The target was an acyltransferase from Sphingomonas.

Target sequence: MFGSSYRNLLRLKAWWLFGQLRTHVYGSFTATNPKNIRIGTNLAINHGVFLLARSGITIGDNVVLSANCMVIDARLSLDPHTPASNRDHDAAPIVIEDGAWIGAGAIILAGVTVGKNAVVAAGSVVVKDVPPGTIVGGNPAKLLRQQ

Starting antibody Fv, numbered sequentially along each chain: VH: EVQLQESGPSLVKPSQTLSLTCSVTGDSVSRGRWSWIRKFPGNKLEYMGYIDGERKTSYHPSLKSRISITRDTSKNQYYLQLNSVTTEDTATYYCASRRGGVWGAGTTVTVSS VL: DIVLTQSPATLSVTPGDSVSLSCRASQSIGLYLHWYQQKSHESPRLLIKYASTLESGIPSRFSGSGSGTDFTLSINSVETEDFGMYFCQQSDEEPYTFGGGTKLEIK

Predicted complex (target, then binder):
Amino acid sequence: MFGSSYRNLLRLKAWWLFGQLRTHVYGSFTATNPKNIRIGTNLAINHGVFLLARSGITIGDNVVLSANCMVIDARLSLDPHTPASNRDHDAAPIVIEDGAWIGAGAIILAGVTVGKNAVVAAGSVVVKDVPPGTIVGGNPAKLLRQQ
Amino acid sequence: EVQLQESGPSLVKPSQTLSLTCSVTGDSVSRGRWSWIRKFPGNKLEYMGYIDGERKTSYHPSLKSRISITRDTSKNQYYLQLNSVTTEDTATYYCASRRGGVWGAGTTVTVSS
Amino acid sequence: DIVLTQSPATLSVTPGDSVSLSCRASQSIGLYLHWYQQKSHESPRLLIKYASTLESGIPSRFSGSGSGTDFTLSINSVETEDFGMYFCQQSDEEPYTFGGGTKLEIK
């Protein structure tokens, strides 16, 4: 009973943040710098999804973001002569194309494009582009199967 | 629609620096990865390097000591500098999106005294 | 560096023929192989990405196959506008590299 009121609030949050009315939100999510995030229609956002968009995140139509997945387009620079608290950010935009499925607990890292209808297996760490219509998995993620 | 256009000199003397500009329209230069590719006489292509993020670059190892790829978001442009050129750097230079879907028209640069 | 070897260097055909162009990588590159066409006085045009995915706007007579080290671009019923250079390119490992090209010419 109380779940439907909470889900309506979550849908309003998504609409307020992204301007998209056709969003399916199944639990609380975090979007950092939401002005740098663009989403298509029918995006499914499950509980615990985390989006960090320093450079930009673009999500296409009919994408599924499963529980506790993370989309993080930035890291600290790898300058060994600078303490971490003083390092600049390295950021590169992330694109998740139409129909992609990001598995629970998966991490998509800076500069990656996840191709159309690709599947990222649960718990994977994606450091390079995912070809369309493939399934990748592991840390670092590698091709498991071509669909 | 994203479009790319190269500009710069068509003739450069040996030992000088070659400087080229790529103007980007239809997208922000900060939101993509942008490449320089050249085609030598004899139809051989070389992927010179790219720039992405705020300052991450990747360069062909044979060019690493001479090449610089930079960008200017206020002008929506990115740049190629190639130092200490020789006649072997004579080529047609292209700017392109990293994924190769969009290319500029190309600009032919001759290195000659 | 990953070397891409294209064969044949030149392929002479009559419009209507079906052809296959080969690209072989010096090590496995998975599916990270792309095919470009370049006609005289034009910029390269992406035809196939990730070995077999047809780029939007490219005619269906073009197709790609292969994985790992051996890749093929096929053209079913060559048309007069298809004559020109064809290049493969890998994006598995930096530096990204191109093959030496195959010239498709009219017999």

All structures and binding outcomes here were predicted rather than measured.

## Heavy-chain Gly53Ser

Heavy-chain Gly53, in CDR-H2, grazed target Ala91 and Ala92. The predicted effect of Gly53Ser on binding was strongly unfavorable. The variant could not be placed reliably, so no contacts explained the loss, and the starting design remained the parent.

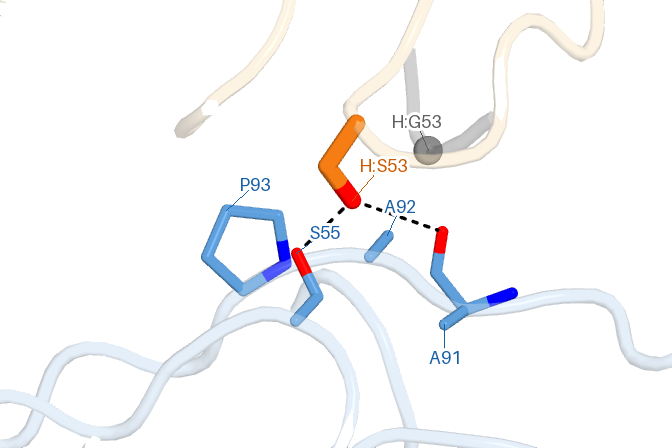
Heavy-chain Gly53Ser, with the old side chain gray, the new one orange, and target Ser55, Ala91, Ala92 and Pro93 blue. Dashes in these pictures mark polar contacts in a single prediction; the text follows the consensus of the predictions, so the two can differ.

## Light-chain Tyr50Ile

Light-chain Tyr50, in CDR-L2, hydrogen-bonded to target Asp129 and rested against Pro131 and Pro132. With Tyr50Ile in place, predicted binding was far weaker than for the parent, which was retained. No dependable pose emerged. Isoleucine lacks both the hydroxyl and the flat ring that suits proline, and either might have mattered.

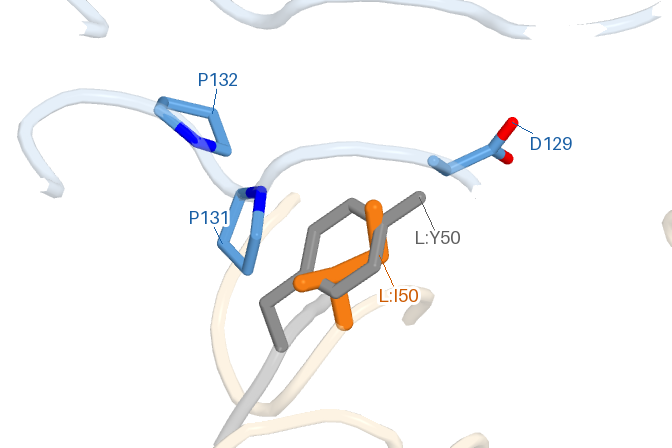
Light-chain Tyr50Ile with target Asp129, Pro131 and Pro132.

## Light-chain Tyr32Leu

In CDR-L1, light-chain Tyr32 lay against target Lys128 and Pro131 and hydrogen-bonded to the Asp129 backbone. Tyr32Leu left the modelled hold on the target much looser and was dropped. The binding geometry became uncertain, but plain hydrophobic bulk apparently could not replace tyrosine's shape and hydrogen bond.

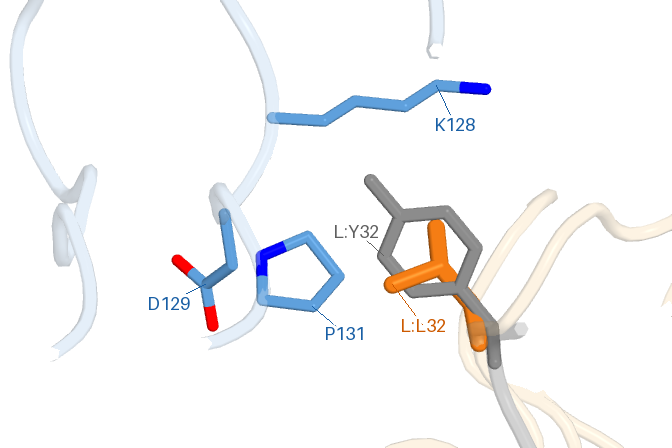
Light-chain Tyr32Leu with target Lys128, Asp129 and Pro131.

## Light-chain Leu31Phe and Tyr50Arg

This variant paired light-chain Leu31Phe, where the CDR-L1 leucine touched target Leu143 and Gln146, with Tyr50Arg, facing target Asp129, Pro131 and Pro132. Predicted binding went down sharply, and neither substitution was kept. Arginine could in principle pair with Asp129, but no trustworthy complex was obtained, and the blame could not be divided.

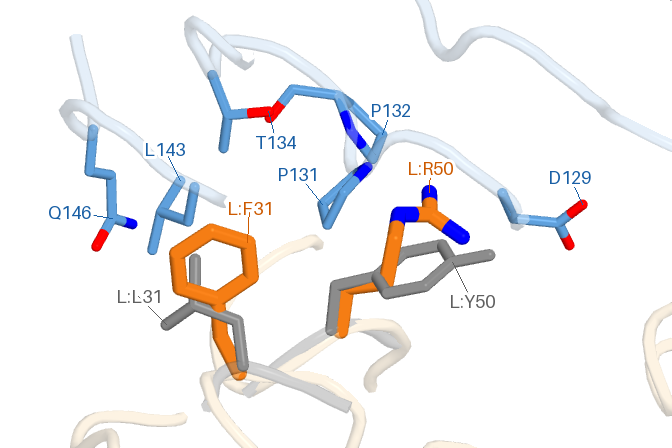
Light-chain Leu31Phe and Tyr50Arg laid onto the parent's pose, with target Asp129, Pro131, Pro132, Thr134, Leu143 and Gln146.

## Light-chain Tyr50Val

Light-chain Tyr50Val replaced the same ring beside target Asp129, Pro131 and Pro132. Computed affinity fell steeply, so the parent stood. Again there was no reliable placement. Taken with isoleucine, valine suggested that a branched aliphatic side chain could not do this tyrosine's job.

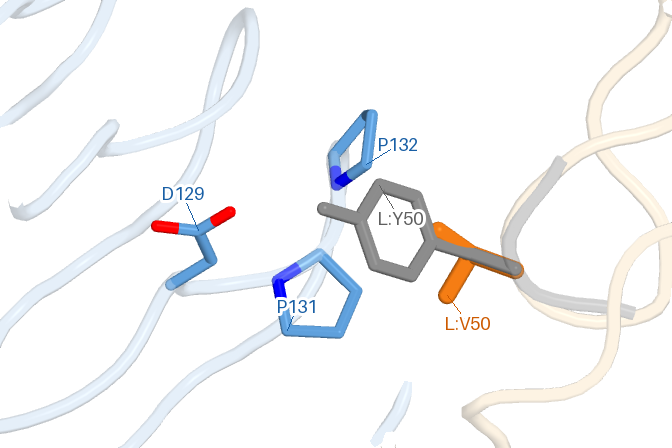
Light-chain Tyr50Val laid onto the parent's pose, with target Asp129, Pro131 and Pro132.

## Heavy-chain Ser30Thr

Heavy-chain Ser30, in CDR-H1, only brushed target Ser55 and Pro93. The prediction for Ser30Thr was favorable, and this variant became the parent. Threonine added a methyl group but merely skimmed Ser55, so the contacts did not explain the gain.

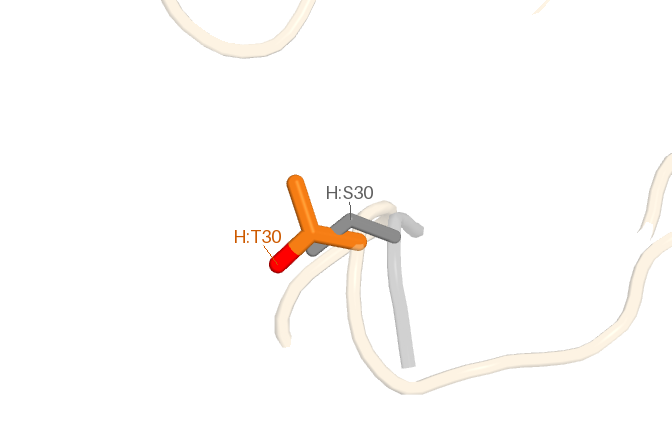
Heavy-chain Ser30Thr, with no target residue close enough to draw.

## Heavy-chain Asp52Phe, light-chain Gly30Glu

Heavy-chain Asp52 (CDR-H2) sat against target Ala92, while light-chain Gly30 (CDR-L1) made no lasting contact. With Asp52Phe and Gly30Glu in place, predicted binding was stronger, and both were carried forward.

The phenylalanine covered target Ala92, Pro93 and Gly111, a patch probably better suited to a ring than to a carboxylate. The glutamate lightly touched target Lys142 and Leu143. Meanwhile, heavy-chain Arg31 lost hydrogen bonds to target Asn36 and Thr58 but escaped the like charge of Arg38. Neither substitution could be credited alone.

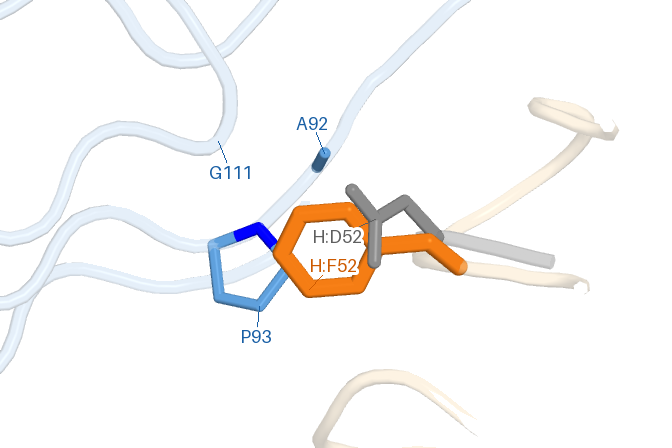
Heavy-chain Asp52Phe with target Ala92, Pro93 and Gly111.

## Light-chain Asp92Gly

Light-chain Asp92, in CDR-L3, held target Lys128 through a salt bridge and a backbone hydrogen bond. Asp92Gly left the predicted grip looser than the parent's and was discarded. The backbone bond survived, pointing to the lost charge pair as the likely cost.

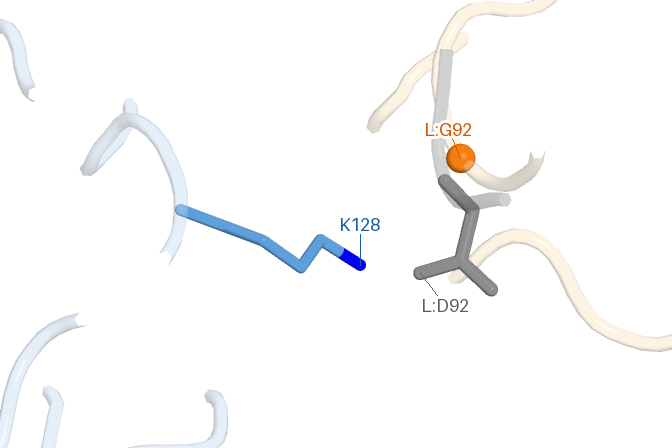
Light-chain Asp92Gly with target Lys128.

## Heavy-chain Glu54Arg and Arg99Asn

Heavy-chain Glu54 (CDR-H2) formed a salt bridge with target Arg54, plus packing and a backbone hydrogen bond with Ala91. Heavy-chain Arg99 (CDR-H3) paired with target Asp129 and hydrogen-bonded to the Gly111 backbone. After Glu54Arg and Arg99Asn, computed binding went down, and the parent was kept.

The new arginine preserved the Ala91 contacts but faced target Arg54, while the asparagine had no steady partner. Heavy-chain Arg31 also approached target Arg38 again. Poorer charge matching probably hurt, though the two substitutions were not separated.

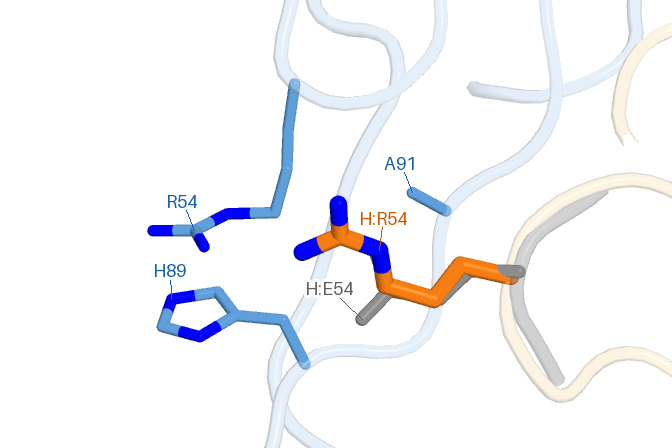
Heavy-chain Glu54Arg with target Arg54, His89 and Ala91.

## Heavy-chain Gly53Met

In this parent, heavy-chain Gly53 made glancing contact with target Ser55, Ala91, Ala92 and Pro93. On introducing Gly53Met, predicted affinity fell, so glycine stayed.

Methionine reached target Arg75, Asp90, Ala91 and Ala110, and light-chain Glu30 settled against target Leu143. However, heavy-chain Phe52 and Glu54 lost their packing against target Pro93 and Ala91, respectively. Since serine had also hurt, the loop may need glycine's small size or backbone freedom to seat its neighbors.

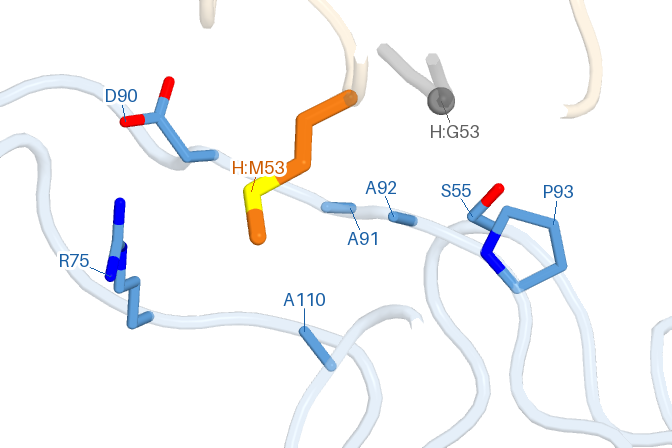
Heavy-chain Gly53Met with target Ser55, Arg75, Asp90, Ala91, Ala92, Pro93 and Ala110.

## Light-chain Leu31Glu

Light-chain Leu31 nestled against target Pro131, Leu143 and Gln146. The modelled effect of Leu31Glu was highly unfavorable, and it was not adopted. No convincing pose remained, plausibly because burying a carboxylate against this largely nonpolar patch was costly.

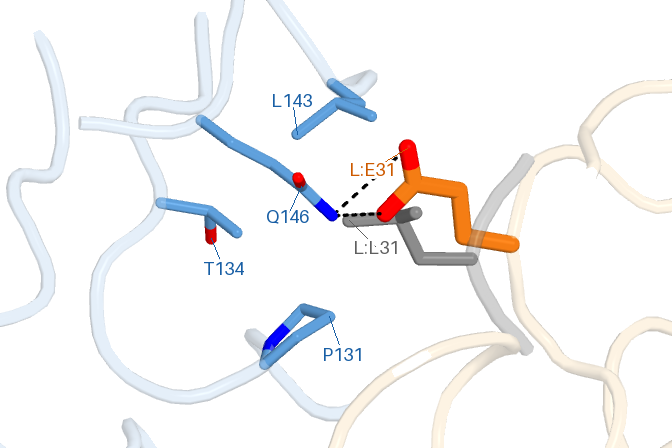
Light-chain Leu31Glu with target Pro131, Thr134, Leu143 and Gln146.

## Heavy-chain Phe52His, light-chain Glu30Asp

Heavy-chain Phe52 covered target Ala92, Pro93 and Gly111, and light-chain Glu30 grazed target Lys142 and Leu143. With Phe52His and Glu30Asp in place, predicted binding was about the same as for the parent, which was retained.

Histidine covered the same three residues, suggesting that either ring could serve, and aspartate just reached Leu143. Heavy-chain Lys56 gained contact with target Ala92, while heavy-chain Arg31 neared target Arg38, so opposing effects may have cancelled.

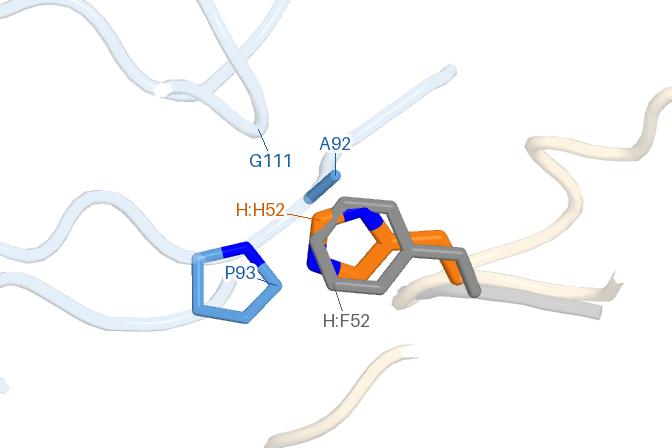
Heavy-chain Phe52His with target Ala92, Pro93 and Gly111.

## Heavy-chain Lys56Ile, light-chain Ser52Asn

Neither heavy-chain Lys56 (CDR-H2) nor light-chain Ser52 (CDR-L2) consistently touched the target in the parent. Lys56Ile and Ser52Asn left the modelled hold tighter, and this variant became the parent.

Isoleucine lay against target Asp90 and Ala91, and asparagine hydrogen-bonded to target Gln146. Heavy-chain Arg31 also gained a hydrogen bond to the target Ser55 backbone, and light-chain Glu30 leaned on target Leu143. Recruiting idle positions probably helped, although their separate contributions were unknown.

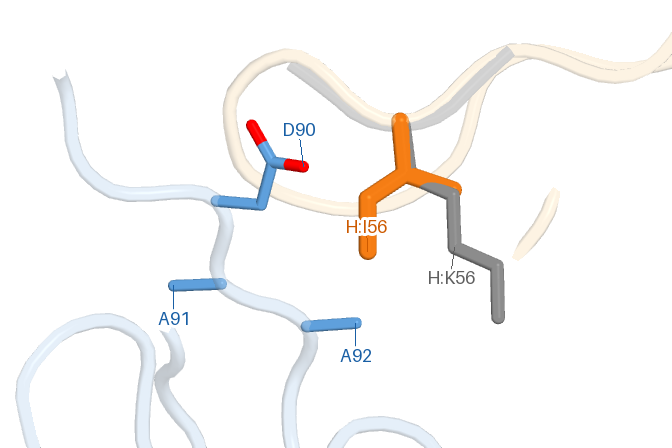
Heavy-chain Lys56Ile with target Asp90, Ala91 and Ala92.

## Heavy-chain Phe52Ile and Arg55Gly

In CDR-H2, heavy-chain Phe52 spanned target Ala92, Pro93 and Gly111, while heavy-chain Arg55 formed salt bridges with target Asp88 and Asp90. Through Phe52Ile and Arg55Gly together, computed affinity fell greatly, and both were rejected.

Isoleucine touched only Ala92, and glycine made no stable contact. Heavy-chain Arg31 and Arg99 lost their hydrogen bonds to the target backbone, and light-chain Leu31 left target Pro131. These combined losses apparently outweighed a new salt bridge from heavy-chain Arg98 to target Asp129.

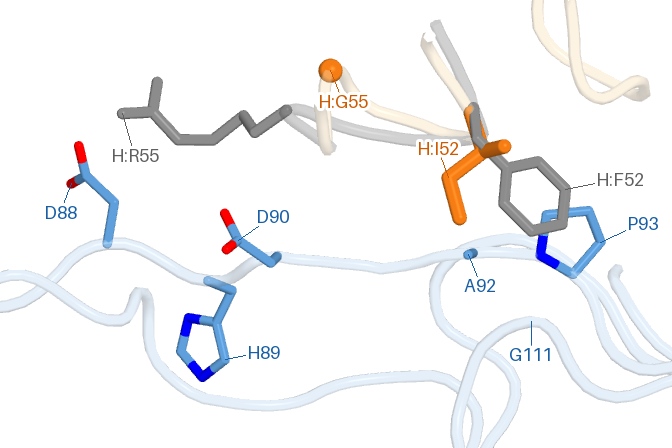
Heavy-chain Phe52Ile and Arg55Gly with target Asp88, His89, Asp90, Ala92, Pro93 and Gly111.

## What the predictions favored

The best design combined heavy-chain Ser30Thr, Asp52Phe and Lys56Ile with light-chain Gly30Glu and Ser52Asn. It was predicted to bind far better than the start, through a confidently modelled interface.

Final sequence: VH: EVQLQESGPSLVKPSQTLSLTCSVTGDSVTRGRWSWIRKFPGNKLEYMGYIFGERITSYHPSLKSRISITRDTSKNQYYLQLNSVTTEDTATYYCASRRGGVWGAGTTVTVSS VL: DIVLTQSPATLSVTPGDSVSLSCRASQSIELYLHWYQQKSHESPRLLIKYANTLESGIPSRFSGSGSGTDFTLSINSVETEDFGMYFCQQSDEEPYTFGGGTKLEIK

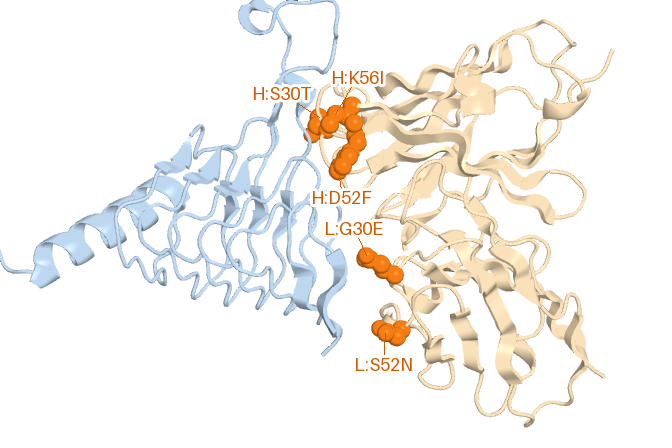
The final complex, with the target pale blue, the binder pale orange, and side chains that differ from the start as orange spheres.

On the light chain, the predictions favored Tyr32 and Tyr50 for packing and hydrogen bonding around target Asp129 and Pro131. They also favored nonpolar Leu31 against target Leu143 and acidic Asp92 opposite target Lys128.

On the heavy chain, they favored Thr30, Gly53 and, judging from paired substitutions, a ring at position 52 over target Ala92, Pro93 and Gly111. Paired substitutions likewise supported complementary charges: heavy-chain Glu54 with target Arg54, heavy-chain Arg55 with target Asp88 and Asp90, and heavy-chain Arg99 with target Asp129. Hydrophobic heavy-chain Ile56 and hydrogen-bonding light-chain Asn52 were favored together.

By these predictions, the things to avoid were aliphatic replacements for the two tyrosines, an acid at light-chain 31, a side chain at heavy-chain 53, and broken or reversed charge pairs.